# Tuning a minibinder against a Myb/SANT-like domain

The target is a Myb/SANT-like domain-containing protein from Kingdonia uniflora, possibly just one domain of it.

Target sequence: MLYIYFVLCKRELDTSKDAGSGLSKASWAKIREEYNAKFNLTREPKYFSNVWFYQKAKCNAWTWLLRRTGNDFNAETRTFHLPPEEWDALIKINENVSTFRKCGLLHEDLMEAIFASRVATEDV

Starting minibinder, 64 residues: NSSFFRQIANLLGLDPDDFPIEDLEDFLEVVEEELEETDDEFARIMVRMLREVIAEAEASESSN

Here is the predicted structure of the unmutated complex.
């Protein structure tokens, strides 16, 4: 389950204090053991790194959209209420942002805590 | 020619020139699992695009 994956990742980041480079090998071993045990699975280490890469990439796409649209974010709906012509321009450049028109990022708070704050502070 | 993929790669912070095809198949498998579990629209679009990119790359690679 993706939620549990994020909870485990956030716990390890909070405890390891590894800023922006990702999780340590020891942390991945703990996440793998607990995840597999909780769901009665035998996921290999590569699975966890692939999920990390995908979710980080998705969070970066969301953050890119936030930076380009500025203050148009609607906190009540957790989406952007842009004029149709602005949505059309964004979608023409990047068809994938159309998915954020109806819904914001899934598990936004967890993903931002894991990926966006790391990305935003790492390169300063 | 995957201009759509390049747009996605740039948005996701991926380097489209360094994205190896074997990792694309493993990556697709992960995204397909998320799509099945959550029915996330982002995952649906990504699966479609990854399949197109993988097919195009395999055709180019096998053109000997």
């Amino acid at each position: 389950m993706l939620y549990i994956y994020f909870v485990l990742c956030k716990r390890e980041l909070d405890t390891s204090k590894d800023a922006g480079s990702g999780l340590s090998k020891a942390s991945w071993a703990k996440i793998r053991e607990e995840y597999n045990a909780k769901f009665n699975l035998t996921r290999e280490p590569k699975y966890f790194s692939n999920v990390w890469f995908y979710q980080k990439a998705k969070c970066n796409a969301w953050t890119w959209l936030l930076r380009r649209t500025g203050n148009d974010f609607n906190a009540e709906t957790r989406t952007f209420h842009l004029p149709p012509e602005e949505w059309d321009a964004l979608i023409k450049i990047n068809e994938n942002v159309s998915t954020f028109r109806k819904c914001g990022l899934l598990h936004e708070d967890l993903m931002e805590a894991i990926f966006a704050s790391r990305v935003a502070t790492e390169d300063v | 020619n995957s201009s759509f993929f390049r747009q996605i790669a740039n948005l996701l912070g991926l380097d489209p020139d360094d994205f190896p095809i074997e990792d694309l198949e493993d990556f697709l498998e992960v995204v397909e699992e998320e799509l099945e579990e959550t029915d996330d629209e982002f995952a649906r679009i990504m699966v479609r695009m990854l399949r197109e990119v993988i097919a195009e790359a395999e055709a180019s690679e096998s053109s000997n």

The site is mostly helical. The target presents two aromatic rings, Phe53 and Tyr54, flanked by positively charged Arg43, Lys46 and Lys58, with a polar stretch from Glu95 to Thr99 alongside. The starting binder meets this surface mainly through its second and third helices.

Every structure and effect described here is computed, with nothing measured at the bench. Each variant is made from, and compared with, the parent sequence, meaning the best design so far.

## 1. Glutamine 7 to phenylalanine, alanine 43 to leucine

Binder Gln7 only grazes target Asn94 and Glu95, as Ala43 does target Tyr54. Carrying both changes, the binder is predicted to attach less firmly. No reliable placement emerges. The larger side chains may crowd the interface, though neither can be blamed individually.

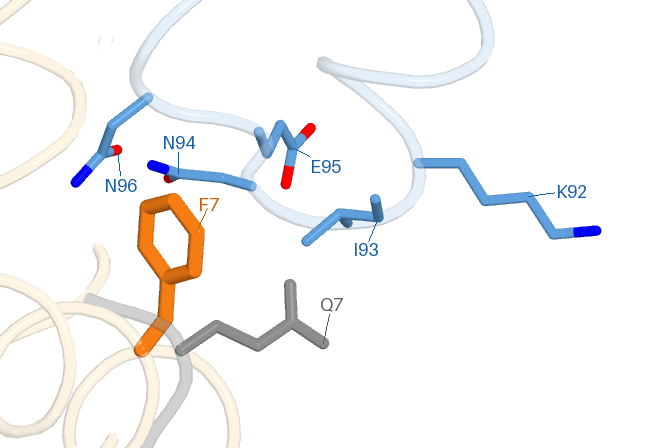
Binder glutamine 7 (gray) to phenylalanine (orange), overlaid on the parent's pose, with target Lys92 through Asn96 in blue. In every panel, a dashed line is a polar contact in that particular model; some don't hold up in repeat predictions, and the text doesn't count them.

## 2. Phenylalanine 42 to aspartate

Phe42, on the binder's third helix, rests against target Tyr54, Lys58 and Phe100. With aspartate here, predicted affinity moves downward and the binding arrangement becomes uncertain. A short, charged group probably cannot replace the ring's nonpolar surface.

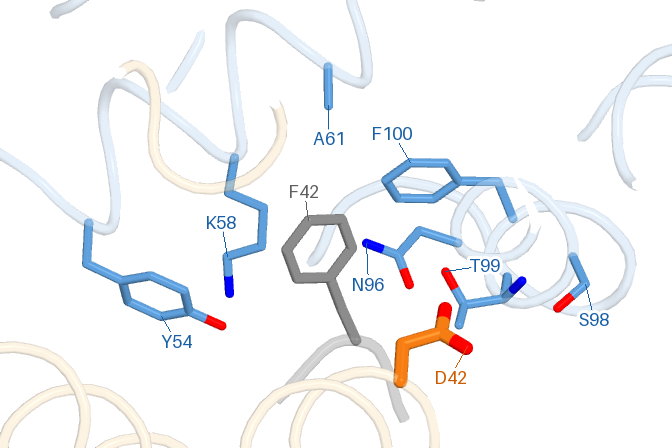
Phenylalanine 42 to aspartate, overlaid on the parent's pose near target Tyr54, Lys58 and Phe100.

## 3. Aspartate 40 to glutamate

Asp40, in the loop before the binder's third helix, forms a salt bridge with target Lys58. Against the parent sequence, glutamate is predicted to make a better binder, and it is carried forward.

The bridge survives while the binder shifts, bringing Leu14 against target Lys56 and Ala57, and Ile21 against target Phe53. Binder Glu33 loses its hydrogen bond to target Tyr47, and Glu34 loses its links to target Gln55 and Lys58. The extra methylene may let the binder settle differently while keeping the charge pair.

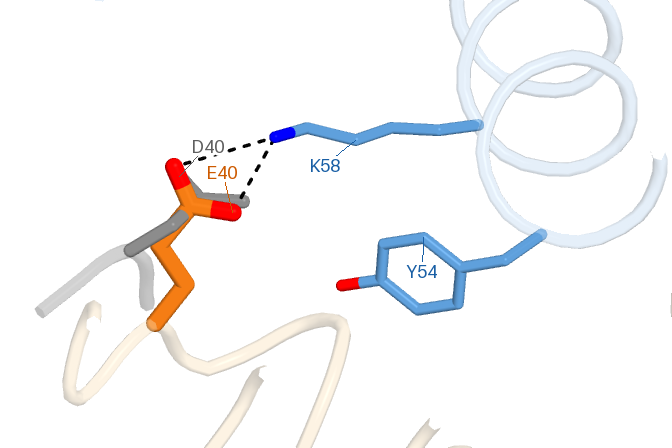
Aspartate 40 to glutamate, with target Tyr54 and Lys58.

## 4. Glutamates 33 and 41 to arginine, glutamate 34 to glycine

Binder Glu33 pairs with target Arg43, Glu34 lies against target Tyr54, and Glu41 touches target Thr99 while hydrogen-bonding to Ser98. For this trio, the prediction is much weaker binding, with no dependable pose. Plausible causes include repulsion from target Arg43, a helix loosened by glycine and the loss of the acid at position 41.

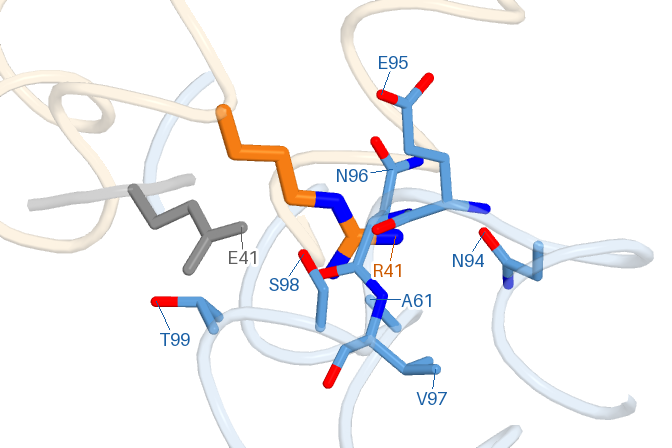
Glutamate 41 to arginine, overlaid on the parent's pose near target Asn94 through Thr99.

## 5. Leucine 11 to alanine, phenylalanine 27 to tyrosine

Binder Leu11, on the first helix, makes a backbone hydrogen bond with target Asn96. Phe27, on the second, nestles among target Asn50, Phe53 and Tyr54. This variant is expected to be less able to bind. Its placement is unresolved, so contacts cannot tell us which change is responsible.

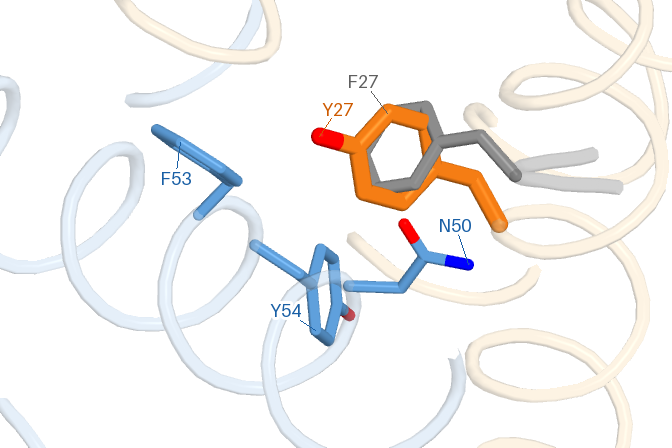
Phenylalanine 27 to tyrosine, with target Asn50, Phe53 and Tyr54.

## 6. Leucine 14 to alanine

Leu14 reaches from a binder loop to target Lys56 and Ala57. The change to alanine is predicted to hurt binding. The model finds no trustworthy fit, perhaps because a methyl group is too short to cover this patch.

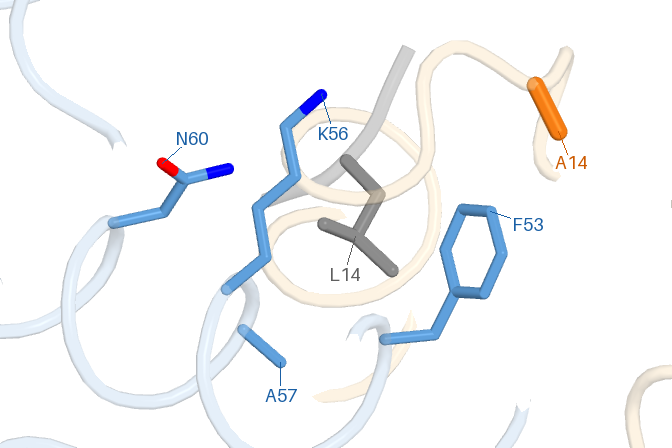
Leucine 14 to alanine, overlaid on the parent's pose near target Phe53, Lys56 and Ala57.

## 7. Phenylalanine 42 to aspartate, alongside Glu40

In the current parent sequence, Phe42 touches target Tyr54, Ala57, Lys58, Asn96 and Thr99, with a backbone hydrogen bond to the threonine. Carrying aspartate instead, the binder is predicted to attach far less firmly, and it has no clear pose. The ring spans both parts of the site, which may explain the heavy cost.

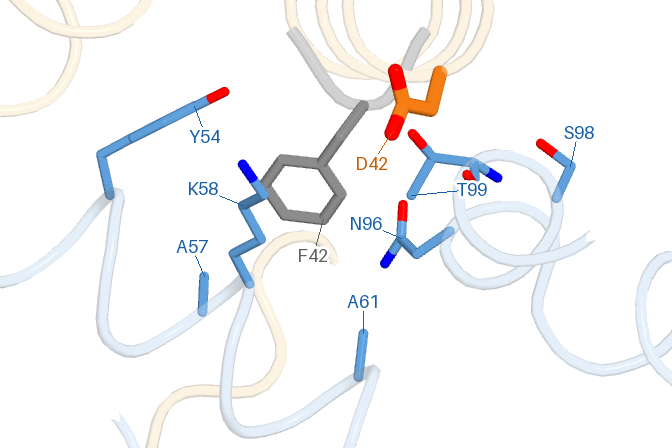
Phenylalanine 42 to aspartate, overlaid on the parent's pose near target Tyr54, Ala57, Lys58 and Thr99.

## 8. Phenylalanine 42 to methionine

The same binder ring, between target Tyr54 and Thr99, becomes a flexible nonpolar chain. Under this change, computed affinity falls and the placement is uncertain. Being hydrophobic seems insufficient here, and the ring's flat, rigid shape probably matters too.

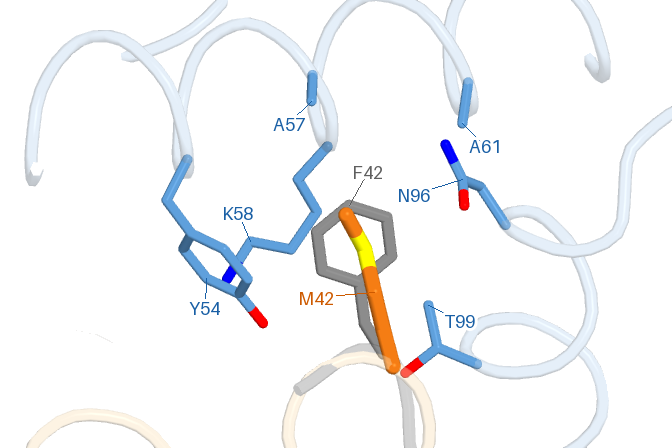
Phenylalanine 42 to methionine, with target Tyr54, Lys58, Asn96 and Thr99.

## 9. Glutamate 41 to arginine

Binder Glu41 opens the third helix, touching target Ser98 and Thr99 and hydrogen-bonding to the serine. Against the parent sequence, arginine alone is predicted to make a far poorer binder. No convincing complex results. A long, positive side chain likely cannot take over the acid's role as a hydrogen bond acceptor, which could also contribute to the loss in variant 4.

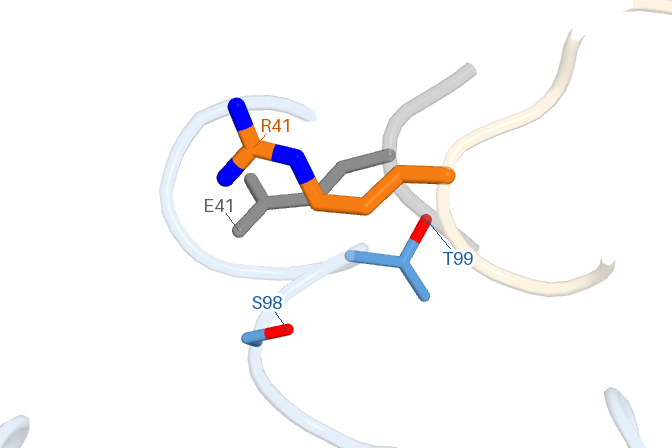
Glutamate 41 to arginine, with target Ser98 and Thr99.

## 10. Phenylalanine 27 to tyrosine

This change adds just a hydroxyl to the binder ring that meets target Asn50, Phe53 and Tyr54. The computed verdict is weaker binding than the parent sequence, without a settled pose. Burying a hydroxyl is costly unless it finds a partner, and in this background it may not.

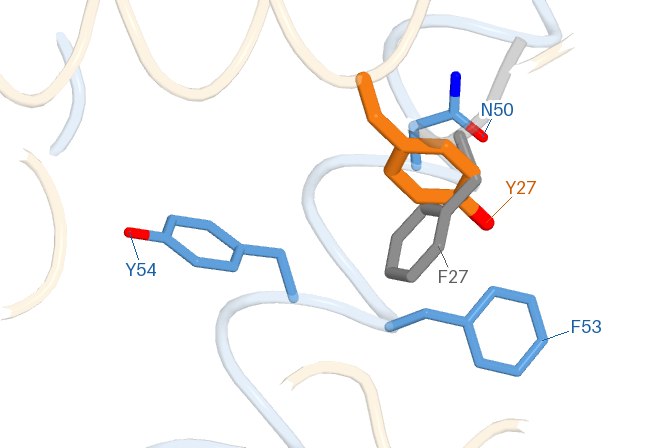
Phenylalanine 27 to tyrosine, beside target Asn50, Phe53 and Tyr54.

## 11. Phenylalanine 27 to tyrosine, glutamate 34 to glutamine, methionine 46 to serine

Binder Phe27, Glu34 and Met46 all lean on target Tyr54. This variant is expected to be better able to bind, and all three changes enter the parent sequence.

Tyr27 keeps the ring's contacts and adds a hydrogen bond to the backbone of target Tyr54. Gln34 stays against that tyrosine, while Ser46 only brushes it. Binder Glu40 and Ala43 now engage it too, and Met49 reaches target Glu95, though Leu12 and Ile21 lose contacts. Since Tyr27 alone is unfavorable, one or both companion changes probably help accommodate it, perhaps by making room.

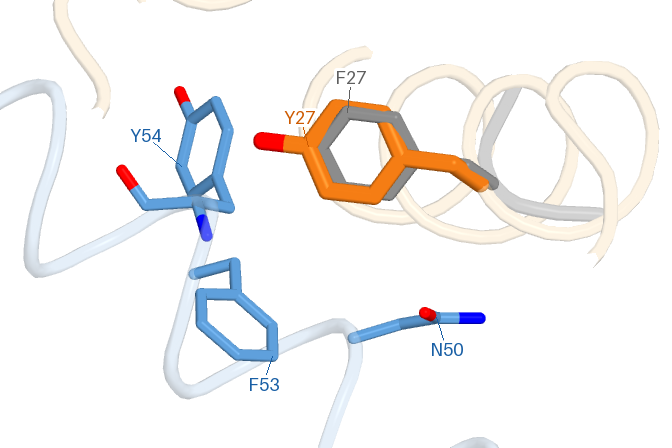
Phenylalanine 27 to tyrosine, shown with target Asn50, Phe53 and Tyr54.

## 12. Phenylalanine 42 to leucine, isoleucine 45 to lysine

Binder Phe42 still spans target Tyr54 and Thr99, and Ile45, a turn along, touches target Glu95. Together, the changes are predicted to hurt binding badly. Lysine could in principle pair with that glutamate, but no reliable pose supports this. Losing the ring is a likely cause, given the other replacements at 42, although Lys45 may contribute.

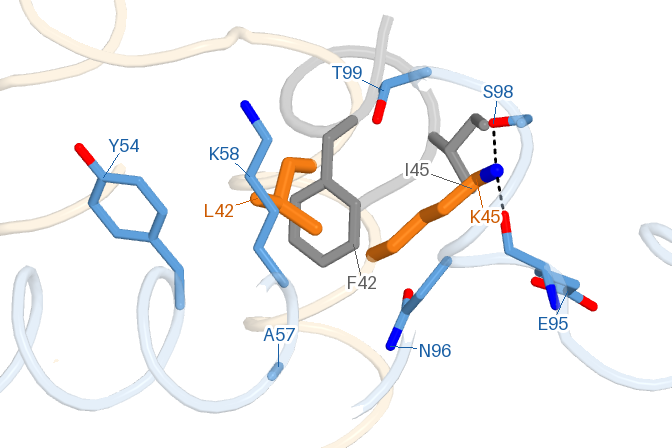
Phenylalanine 42 to leucine and isoleucine 45 to lysine, with target Tyr54, Lys58, Glu95 and Thr99.

## 13. Alanine 9 to leucine, leucine 11 to alanine, leucine 12 to methionine

On the binder's first helix, Ala9 has no lasting target contact, Leu11 has its backbone bond to target Asn96, and Leu12 skims target Ala57 and Asn96. Carrying all three changes, the binder is predicted to attach more firmly, so they are kept.

Contacts at these positions stay much the same. Elsewhere, binder Asp23 gains a salt bridge with target Lys46, while Gly13 and Glu41 lose hydrogen bonds to target Asn60 and Ser98, respectively. The benefit may be indirect, as local contacts do not explain it.

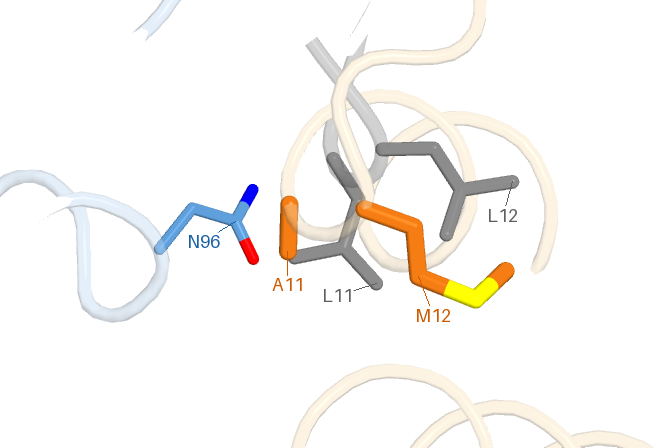
Leucine 11 to alanine and leucine 12 to methionine, with target Asn96.

## 14. Aspartate 18 to glutamate, tyrosine 27 to phenylalanine, serine 46 to methionine

Binder loop residue Asp18 lightly touches target Phe53 and Lys56. Tyr27 hydrogen-bonds to target Tyr54, which Ser46 grazes. Under these changes, two of them reversions, predicted affinity drops sharply.

Phe27 keeps its neighbors but lacks the hydrogen bond, and neither Glu18 nor Met46 holds a contact. The binder shifts, gaining some first-helix contacts but losing Ala11's backbone bond and the contacts of Phe19 and Pro20 with target Phe53. This fits Tyr27 and Ser46 working together, without isolating either.

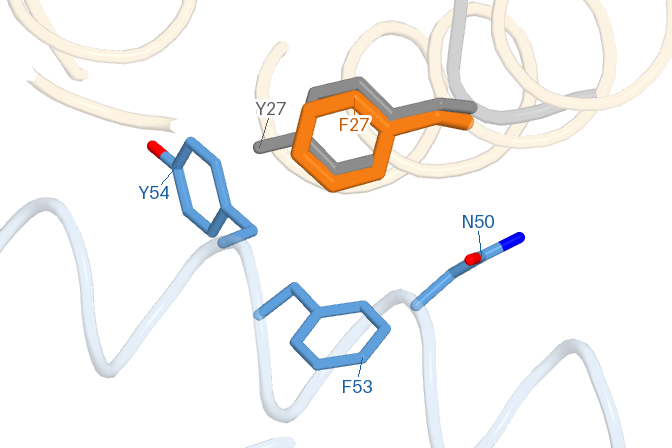
Tyrosine 27 to phenylalanine, with target Asn50, Phe53 and Tyr54.

## 15. Asparagine 1 to serine, glutamate 41 to aspartate

Binder Asn1 has no persistent partner on the target, and Glu41 now merely rests against target Thr99. The prediction for this pair is improved binding, and both are carried forward.

Asp41 keeps that contact and adds a hydrogen bond to target Ser98 and a backbone one to Thr99. Ser1 stays unengaged, so the shorter acid looks the likelier contributor, though it is not tested alone.

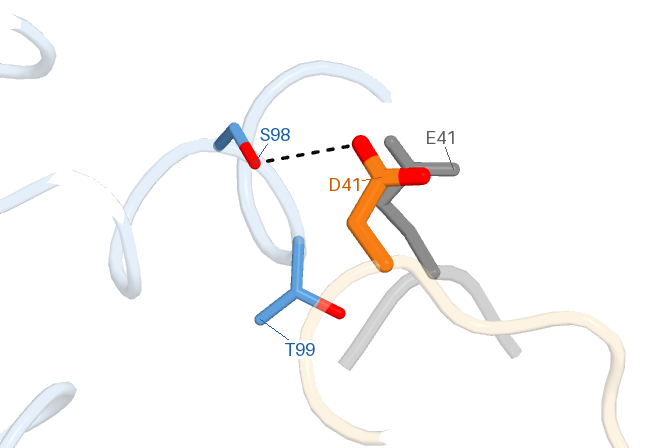
Glutamate 41 to aspartate, with target Ser98 and Thr99.

## 16. Glutamate 37 to leucine

Glu37, late in the binder's second helix, makes no consistent contact with the target. The leucine variant is expected to be far less able to bind, and it cannot be placed with confidence. Contacts do not explain this. The acid might support the binder's own structure or its attraction to a positively charged site.

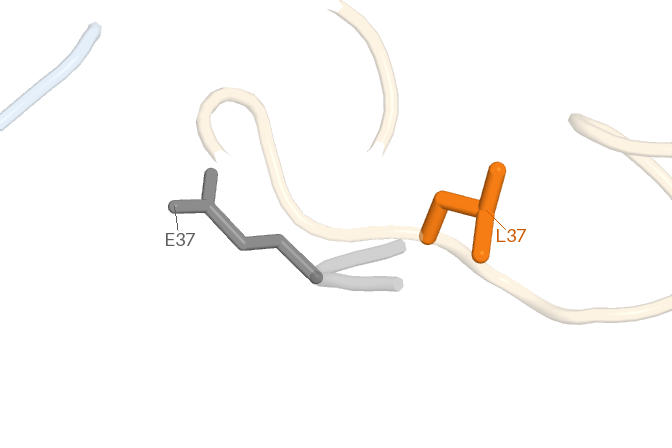
Glutamate 37 to leucine, overlaid on the parent's pose, with no target residue close enough to draw.

## 17. Isoleucine 8 to leucine, aspartate 23 to glutamine, glutamine 34 to glutamate

Binder Ile8 has no regular target partner, Asp23 pairs with target Lys46, and Gln34 lies against target Tyr54. Against the parent sequence, these changes are predicted to make a much poorer binder.

In a shifted pose, Leu8 meets target Tyr54 and Ala57, and Glu34 bonds with target Gln55 and Lys58. However, Gln23 loses the lysine, Ala11 loses its backbone bond, and Leu14 and Phe19 leave target Phe53. Attractive new contacts apparently fail to repay what the rearrangement costs.

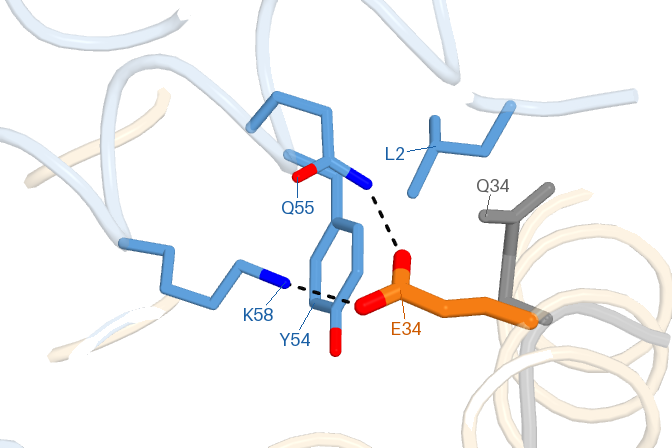
Glutamine 34 to glutamate, with the parent overlaid on the new pose near target Leu2, Tyr54, Gln55 and Lys58.

## 18. Methionine 12 to arginine, aspartate 26 to alanine, valine 31 to tryptophan

Binder Met12 skims target Ala57 and Asn96, Asp26 forms a salt bridge with target Lys46, and Val31 sits against target Tyr54. The changes are predicted to hurt binding severely, leaving no well-defined pose. The new charge, the missing bridge or crowding by tryptophan could each play a part.

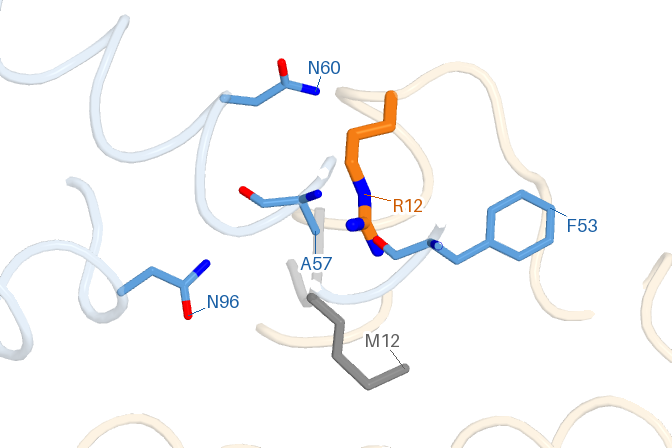
Methionine 12 to arginine, overlaid on the parent's pose near target Phe53, Ala57, Asn60 and Asn96.

## What the target asks of a binder

The best design is variant 15, which accumulates the changes from variants 3, 11, 13 and 15 and is predicted to bind far better than the start.

Final sequence: SSSFFRQILNAMGLDPDDFPIEDLEDYLEVVEEQLEETDEDFARISVRMLREVIAEAEASESSN

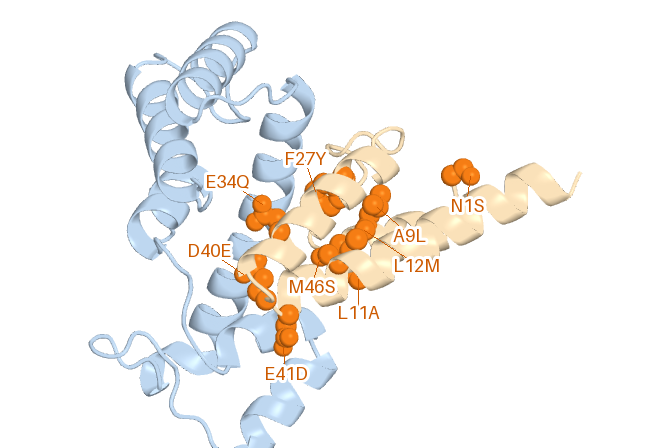
The final complex, with the target pale blue, the binder pale orange and side chains that differ from the start as orange spheres.

The predictions favor aromatic rings at binder positions 27 and 42, around target Tyr54. Phenylalanine is preferred at 42 over every alternative tried. Tyrosine at 27 is favored in the company of Gln34 and Ser46, but not alone. Binder Val30 and Val31 extend the nonpolar face, while Leu14, Phe19 and Pro20 cover target Phe53.

Around this core, the predictions favor acids of suitable length: glutamate at binder position 40 for target Lys58, and probably aspartate at 41 for target Ser98 and Thr99. Binder Asp23 and Asp26 pair with target Lys46, and Glu33 with target Arg43. The charges run the other way where binder Arg48 meets target Glu95.

They argue against removing the ring at binder position 42, shortening Leu14 to alanine, or putting arginine at 41 or leucine at 37. Changes are best judged in combination and across the whole interface, since a variant can gain good-looking contacts and still be predicted to bind much more weakly.